# Mutating a nanobody against YxiS

Target, YxiS from Bacillaceae: MKDRVIENYQRDEEMMILIFAQWCVNHDLNPVDIYERAYPSQKNNEALKKAIDLTVSKEEADHIPNETLLAALSMFGNEELAFVVSEIKKKG

Starting nanobody binder, numbered sequentially along the chain: AVQLQASGGGFVQPGGSLRLSCAASGFPVILHNMGWFRQAPGKEREFVSSIRIVEGGTNYADSVKGRFTISRDNSKNTVYLQMNSLRAEDTATYYCAKLSPGSERGDVSYWGQGTQVTVSS

The two are predicted to dock like this:
């Protein structure tokens, strides 16, 4: 039970990172740069690298609403990344 | 390579239930609108249901609304169609589809193989 719950949570985090990475591509932003703003001590994120490999070009992607990304980030406890994303969109 | 593998079809009596599965590979289902379509013999392929990227907003054809439920399991990269209260007119080959960007009902970028659903006494 406990191991199953932890495993599912890790998979959901991977989906959140994928949504974030595609959002960055859709807005002509570098996902690594944005991630490093939120988590400067985390330079080697394998989940982010995998997520970037799964993204498609912005011409092939569906629109990802900013509110959707922010809700996903907050739901999985990524408040630092949510803050960075929200600051970018306030200037845009 | 992109693949959509639909399964879960079969024979069922009127009023029964079936759950169809669509396992996707080559792309993550959470980032693409996904849909179910069906085609009865001698008829045009018709929209059944779709699920939107990320937040999972859903659409249904009027003929199935209230009886069918589309859902997604992102960890298995799989889309489902729960079909309840089945009727003879639901008999068809059901197809999973990856929809074109921005489409929720009509434009399909990739069709899966079909699975047969037969509702008969």
């Amino acid at each position: 039970m406990k191991d199953r719950v932890i495993e599912n949570y890790q998979r959901d985090e991977e989906m959140m990172i994928l949504i974030f990475a595609q959002w960055c591509v859709n807005h002509d932003l570098n996902p690594v740069d944005i991630y490093e703003r939120a988590y400067p001590s985390q330079k080697n994120n394998e989940a982010l690298k995998k997520a970037i490999d799964l993204t498609v070009s912005k011409e092939e992607a569906d629109h990802i609403p900013n509110e959707t990304l922010l809700a996903a980030l907050s739901m999985f406890g990524n408040e630092e990344l949510a803050f960075v994303v929200s600051e970018i969109k306030k200037k845009g | 390579a992109v693949q959509l593998q639909a399964s879960g079809g079969g024979f069922v009596q009127p009023g029964g239930s079936l759950r169809l599965s669509c396992a996707a590979s080559g792309f993550p289902v959470i980032l693409h609108n996904m849909g179910w379509f069906r085609q009865a013999p001698g008829k045009e392929r018709e929209f059944v249901s779709s699920i939107r990227i990320v937040e999972g907003g859903t659409n249904y054809a009027d003929s199935v609304k209230g009886r069918f439920t589309i859902s997604r399991d992102n960890s298995k990269n799989t889309v489902y169609l729960q079909m309840n209260s089945l009727r003879a007119e639901d008999t068809a080959t059901y197809y999973c589809a990856k929809l074109s960007p921005g489409s929720e009902r009509g434009d399909v970028s990739y069709w899966g193989q079909g699975t047969q659903v037969t509702v008969s006494s």

All structures and outcomes here are computed predictions, not experimental measurements.

## 1. Ile53His+Val54Gln

Q: Could Ile53His+Val54Gln cost the binder some of its grip on the target?

A: Yes, the predicted grip loosens. In the starting binder's CDR2 loop, Ile53 rests against target Asp62 and Ile64, and Val54 against target Ile19 and Thr68. The mutant cannot be placed reliably on the target. Polar side chains may suit this partly hydrophobic surface poorly. The starting design remains the parent, the best design so far.

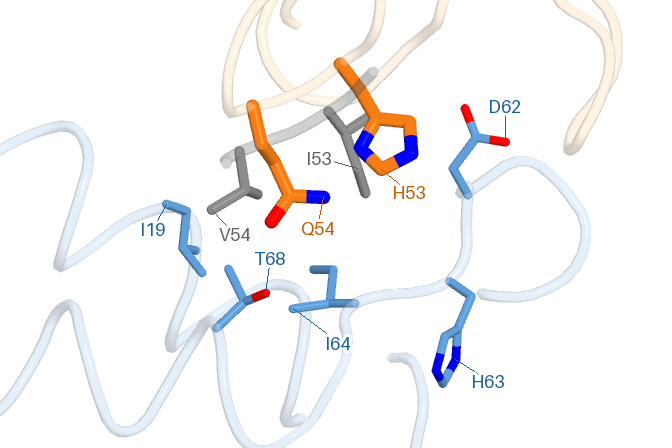
Ile53His+Val54Gln near target Ile19, Asp62, Ile64 and Thr68, with old side chains gray, new ones orange and target residues blue. In every panel, a dashed line is a polar contact in that particular model; the text goes by what most predictions agree on, which may be fewer bonds.

## 2. Ile53Ser+Ser100Lys

Q: Does Ile53Ser+Ser100Lys improve binding to the target?

A: Yes, predicted binding improves, and this mutant becomes the parent. Ser53 trades isoleucine's packing on target Asp62 and Ile64 for a hydrogen bond to Asp62. Binder position 100, in CDR3, has no lasting contact before or after. A small hydroxyl side chain plausibly suits the aspartate's carboxylate, but the two mutations' effects cannot be separated.

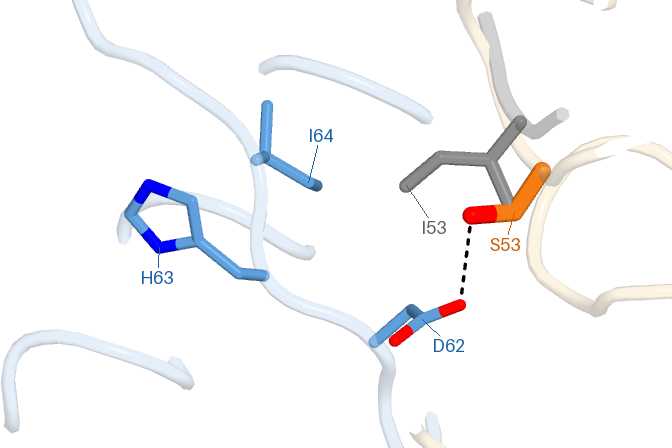
Ile53Ser beside target Asp62, His63 and Ile64.

## 3. His32Asn

Q: Would the His32Asn mutant be a stronger or a weaker candidate for binding?

A: Weaker, the prediction suggests. His32 in CDR1 lies against target Val56, whereas asparagine finds no regular partner. The smaller amide probably cannot cover the valine as the flat histidine ring does.

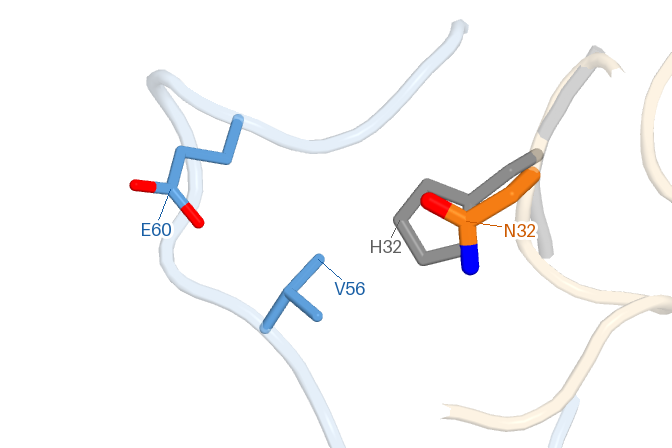
His32Asn with target Val56 and Glu60.

## 4. Asn33Gly+Ser53Thr+Glu55Leu

Q: Does Asn33Gly+Ser53Thr+Glu55Leu weaken binding?

A: Yes, predicted binding is far weaker. The parent's Asn33 and Ser53 both hydrogen-bond to target Asp62, while its Glu55 touches target Pro65 and Thr68 and hydrogen-bonds to the latter. Glycine and leucine cannot form side-chain hydrogen bonds, and threonine adds a methyl group near the aspartate. Any of these might matter, but the mutant has no dependable modelled arrangement to inspect.

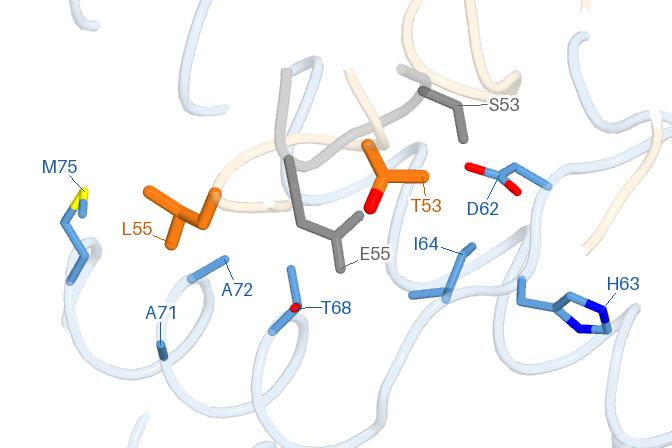
Ser53Thr+Glu55Leu near target Asp62, Ile64, Thr68 and Ala72.

## 5. Ile30Val+Asn33Gln+Gly102Arg

Q: How should Ile30Val+Asn33Gln+Gly102Arg rank against the parent?

A: Below it in predicted binding. In CDR1, the shorter Val30 keeps target Met15 but loses Ile19. Gln33 and Arg102 only graze target Asp62, where Asn33 and the Gly102 backbone make hydrogen bonds in the parent. Binder Arg52 gains a salt bridge to that aspartate, and Ser53 adds packing and a backbone hydrogen bond, apparently too little to compensate.

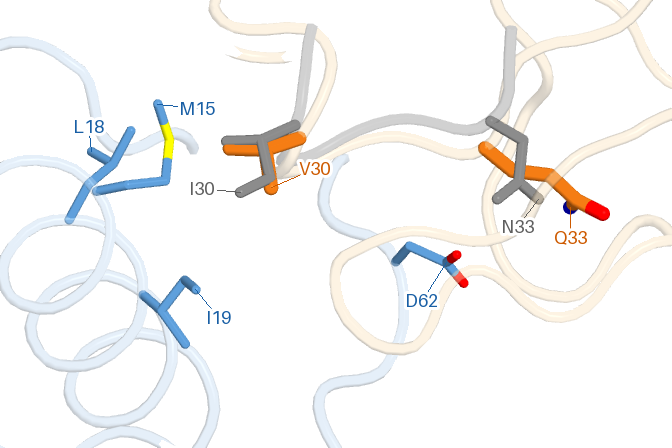
Ile30Val+Asn33Gln with target Met15, Leu18, Ile19 and Asp62.

## 6. Ile30Val+Asn33Met

Q: Could Ile30Val+Asn33Met loosen the binder's hold?

A: Yes, the modelled hold loosens. Val30 again loses target Ile19, and Met33 leans on target Asp62 without asparagine's hydrogen bond. Asp62 gains bonds to binder Leu31, Arg52 and Ser53 but loses the one to Gly102, and binder Ser75 leaves target Arg11. New contacts, it appears, need not make up for those they replace.

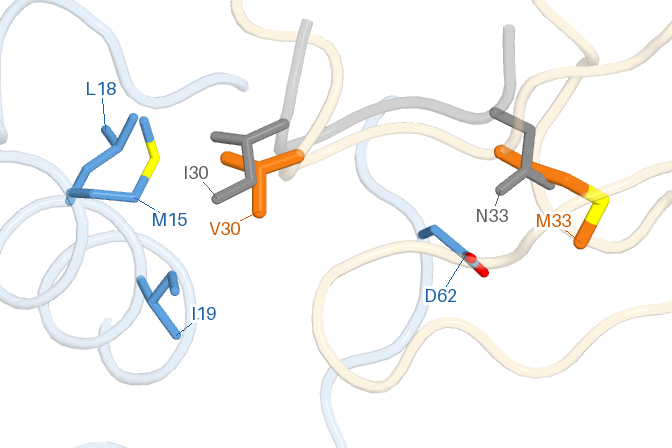
Ile30Val+Asn33Met with target Met15, Leu18, Ile19 and Asp62.

## 7. Leu31Ile+Asn33Thr+Arg52Ile

Q: Does Leu31Ile+Asn33Thr+Arg52Ile improve binding?

A: Yes, computed binding improves, and all three mutations carry forward into a new parent. Ile31 meets target Leu18 and Gln22, as leucine does. Thr33 hydrogen-bonds to target Asp62 through both backbone and side chain, adding to asparagine's side-chain bond. Ile52 gives up arginine's glancing contact with Asp62, while binder Ser53 settles against that aspartate and Val54 against target Thr68. A better fit around Asp62 is plausible, though this mutant alone singles out no mutation.

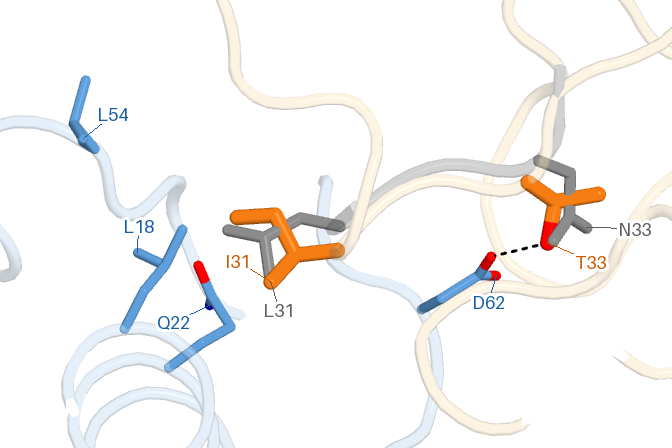
Leu31Ile+Asn33Thr beside target Leu18, Gln22, Leu54 and Asp62.

## 8. Pro101Phe

Q: Would Pro101Phe make a stronger or a weaker candidate?

A: Far weaker, by prediction. Pro101 in CDR3 nestles against Glu60 and Ala61 of the target, and with phenylalanine no convincing bound position emerges. Proline is compact and restricts the backbone, so the large aromatic replacement may crowd the site, alter the loop's shape, or both.

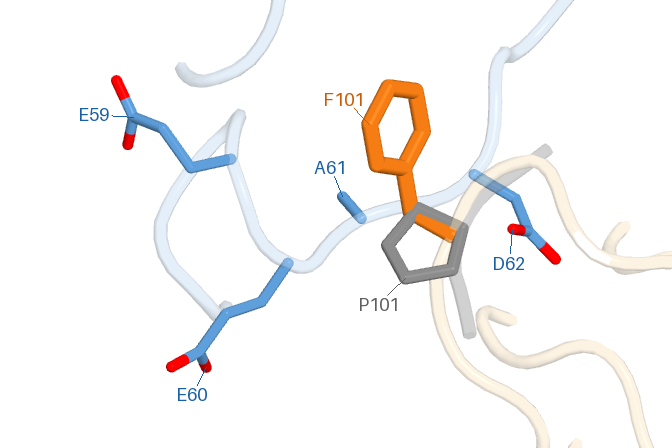
Pro101Phe with target Glu59, Glu60, Ala61 and Asp62.

## 9. Thr33Asn

Q: Does Thr33Asn weaken binding?

A: Yes, it is predicted to. This reversal isolates binder position 33 and favors threonine in this parent. Both residues bond to target Asp62 through backbone and side chain, so their own contacts do not explain the difference. Binder Ser53 loses its hydrogen bond to Asp62, which may signal a shifted local fit without itself being the cause.

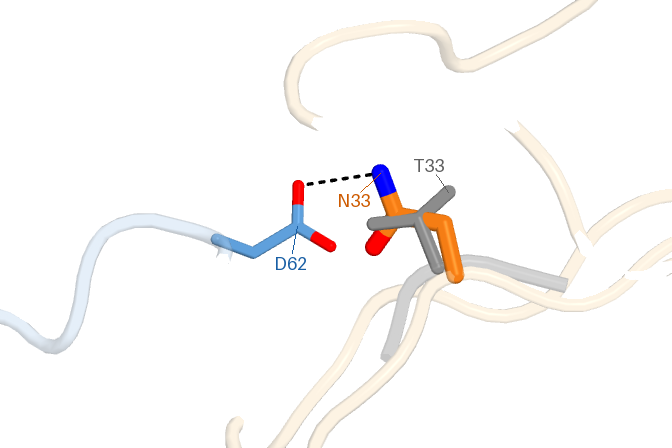
Thr33Asn beside target Asp62.

## 10. Thr33Asn+Pro101Ser+Arg105Gly

Q: Where does Thr33Asn+Pro101Ser+Arg105Gly rank against the parent?

A: Far below it in computed binding. Asn33 keeps the bonds to target Asp62, but binder Ser53 loses its bond and packing there. Ser101 replaces proline's packing against target Glu60 and Ala61 with a hydrogen bond to the Ala61 backbone. Binder position 105 has no persistent contact either way. The drop exceeds that of Thr33Asn alone, suggesting an added cost from the CDR3 pair, perhaps through a floppier loop.

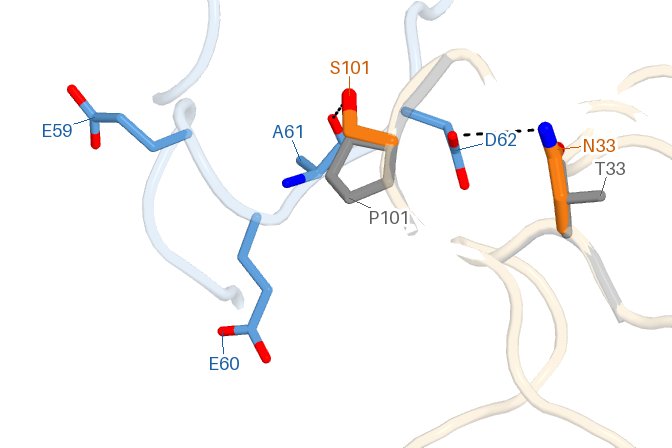
Thr33Asn+Pro101Ser with target Glu59, Glu60, Ala61 and Asp62.

## 11. Thr33Val

Q: Could Thr33Val cost the binder some grip?

A: Yes, the grip is expected to loosen. Valine has nearly threonine's shape, with a methyl in place of the hydroxyl. It still touches target Asp62 but loses threonine's hydrogen bonds to it, which points to the hydroxyl's importance. New backbone bonds from binder Ser53 to target Asp62 and from binder Ser75 to target Arg11 do not seem to cover the loss.

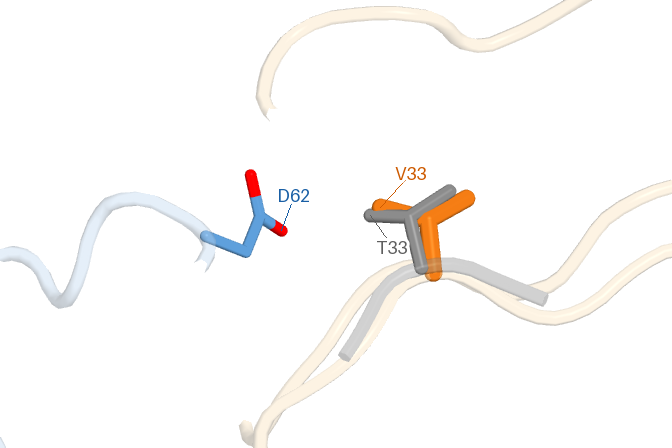
Thr33Val beside target Asp62.

## 12. Ile31Val

Q: Does Ile31Val improve binding?

A: No, it makes predicted binding far worse. Ile31 spans Leu18 and Gln22, a turn apart on a target helix. Valine, one carbon smaller, retains only Gln22, and neighboring binder His32 loses target Val56. Failing to reach Leu18 may unsettle this stretch of CDR1.

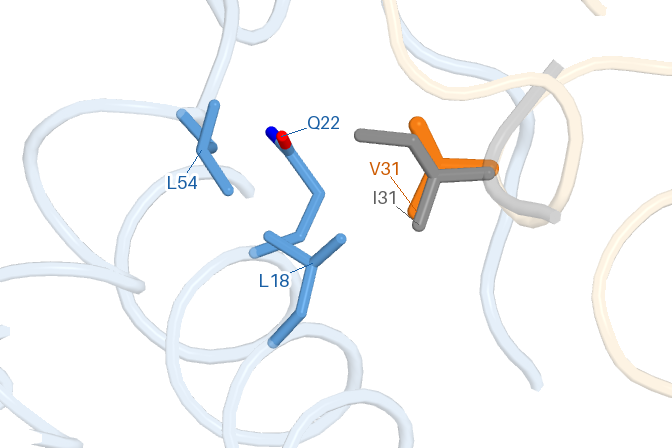
Ile31Val with target Leu18, Gln22 and Leu54.

## 13. Ile31Asn

Q: Would Ile31Asn be a stronger or a weaker candidate?

A: Weaker, as modelled. Asparagine stays against target Gln22 and swaps packing on target Leu18 for a hydrogen bond to its backbone, while binder Ile30 picks up contact with Leu18. Keeping that leucine engaged may explain why the loss is milder than with valine, although a nonpolar side chain of sufficient reach seems preferable.

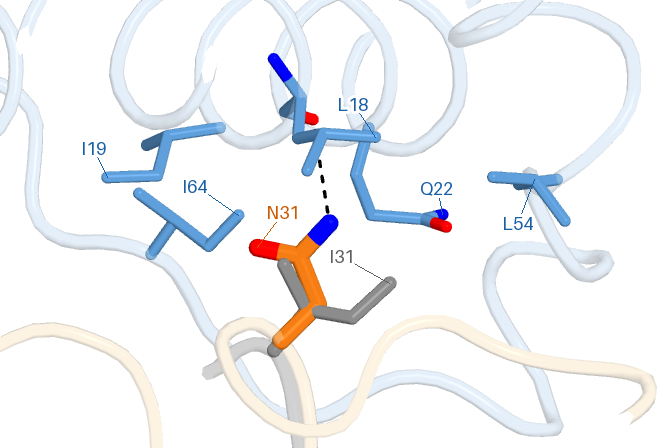
Ile31Asn among target Leu18, Ile19, Gln22, Leu54 and Ile64.

## 14. Pro28Leu

Q: Does Pro28Leu weaken binding?

A: Yes, computed binding weakens. At this CDR1 position, proline and leucine both lie against target Leu18 and Leu54, so the contacts offer no explanation. Matching a hydrophobic patch with a larger hydrophobic residue does not guarantee a gain.

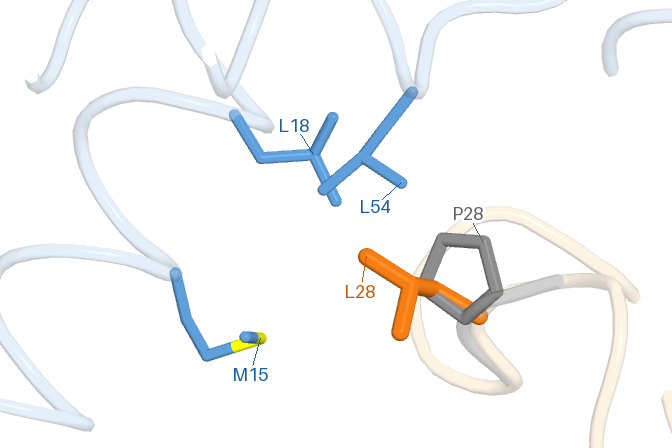
Pro28Leu near target Met15, Leu18 and Leu54.

## 15. Pro28Gln

Q: How should Pro28Gln rank against the parent?

A: Above it in predicted binding, making this the new parent. Glutamine touches the same target residues, Leu18 and Leu54, so again the contacts leave the result unexplained. Possibly its unbranched chain fits along them better than proline or leucine does, with the amide left free to meet water.

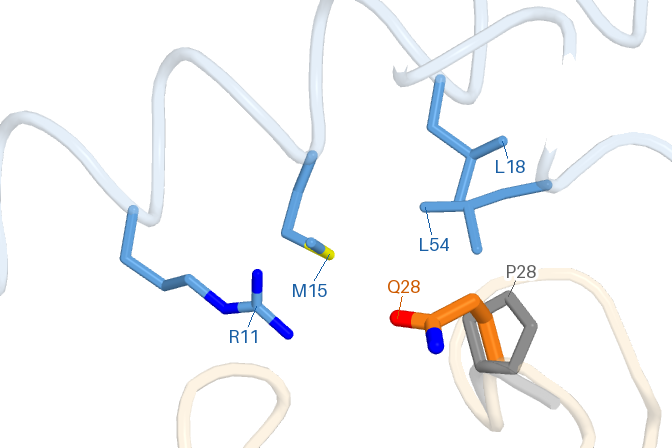
Pro28Gln near target Arg11, Met15, Leu18 and Leu54.

## 16. Ser53Ala

Q: Could Ser53Ala loosen the binder's hold?

A: No, the predicted hold stays about the same, and the parent keeps serine. Alanine lacks the hydroxyl and so loses the hydrogen bond to target Asp62, yet remains in contact with it. That bond appears dispensable, and small size may be what matters here.

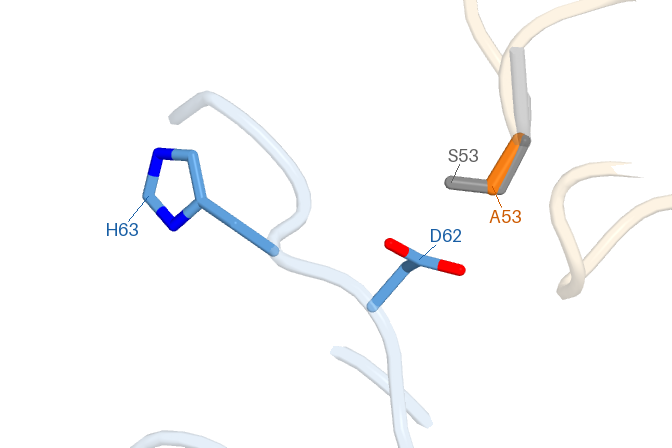
Ser53Ala beside target Asp62 and His63.

## 17. Ile31Arg+His32Phe+Pro101Leu

Q: Does Ile31Arg+His32Phe+Pro101Leu improve binding?

A: No, predicted binding is far worse. The mutations alter the binder's partners for three target patches: Leu18 with Gln22, Val56, and Glu60 with Ala61. No trustworthy bound structure results. A long, charged arginine facing Leu18 and the loss of the CDR3 proline are both plausible liabilities, but blame cannot be divided among the three mutations.

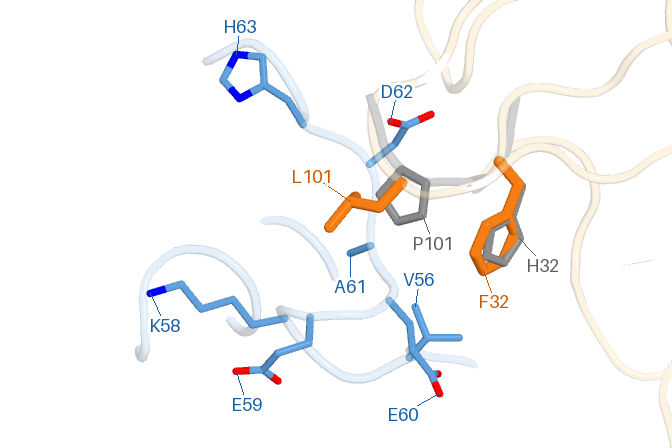
His32Phe+Pro101Leu, with the mutant laid onto the parent's pose, near target Val56, Glu60, Ala61 and Asp62.

## 18. Ile30Leu+Ser53Arg+Glu55Pro

Q: Would Ile30Leu+Ser53Arg+Glu55Pro be a stronger or a weaker candidate?

A: Much weaker, according to the prediction. The parent's Ile30 covers target Met15 and Ile19, its Ser53 bonds to target Asp62, and its Glu55 only brushes target Thr68. The mutant's placement is too uncertain to assign contacts. Arginine may be too bulky at position 53, proline may distort CDR2, or leucine's different branching may fit the helix poorly.

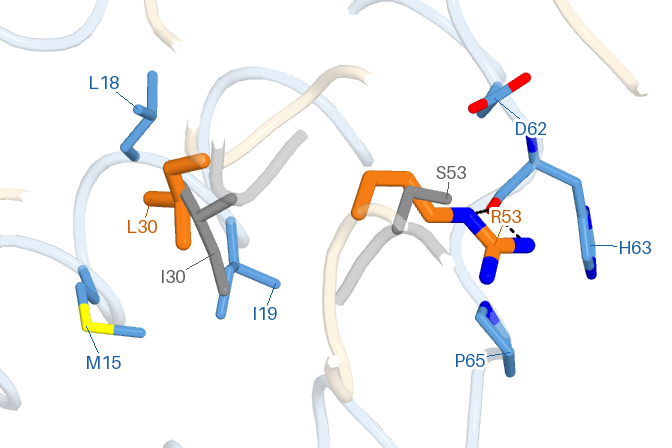
Ile30Leu+Ser53Arg near target Met15, Ile19, Asp62 and His63.

## 19. Ile31Leu

Q: Does Ile31Leu weaken binding?

A: No, predicted binding looks unaffected, and the parent keeps isoleucine. These equally sized nonpolar residues both reach target Leu18 and Gln22, so reach seems to count for more than branching. This also suggests that Leu31Ile contributes little to the gain in mutant 7.

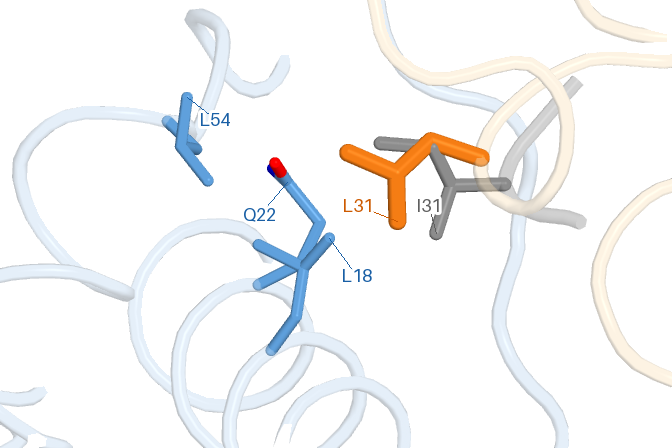
Ile31Leu with target Leu18, Gln22 and Leu54.

## The best design

Mutant 15 is the best overall and ranks far above the start in predicted binding, with moderate confidence in its modelled interface. It carries Pro28Gln+Leu31Ile+Asn33Thr+Arg52Ile+Ile53Ser+Ser100Lys.

Final sequence: AVQLQASGGGFVQPGGSLRLSCAASGFQVIIHTMGWFRQAPGKEREFVSSIISVEGGTNYADSVKGRFTISRDNSKNTVYLQMNSLRAEDTATYYCAKLKPGSERGDVSYWGQGTQVTVSS

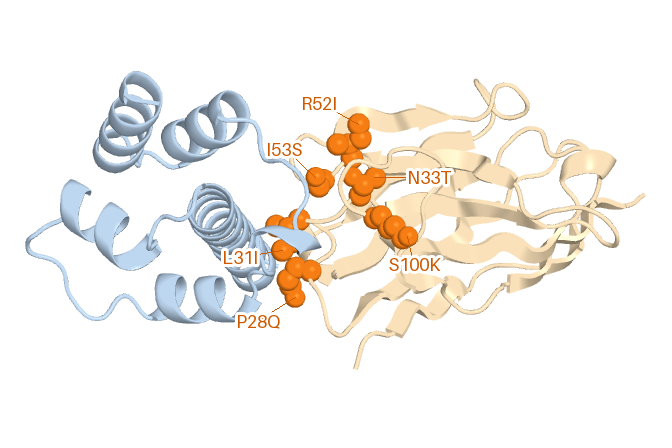
The whole final complex, with the target pale blue, the binder pale orange and side chains that differ from the start as orange spheres.

## What YxiS wants from a binder

Along the target helix bearing Met15, Leu18, Ile19 and Gln22, the predictions favor side chains with enough reach. Binder position 31 does best with isoleucine or leucine, and position 28 prefers glutamine to proline or leucine. Binder Ile30 and Val54 also meet this helix and look worth keeping, though they are changed only in combinations. Framework Asn74 and Ser75 touch target Met15 and Arg11, respectively, and remain untested.

Around target Asp62, the predictions favor compact residues and well-placed hydrogen bonds: threonine at binder position 33, serine or alanine at 53, and probably glycine at 102, which bonds through its backbone. Nearby, they favor binder His32 against target Val56 and binder Pro101 against target Glu60 and Ala61.

They argue against a shorter or polar residue at binder position 31, losing the hydroxyl at 33 and replacing Pro101. Less directly, they also discourage bulk at 53.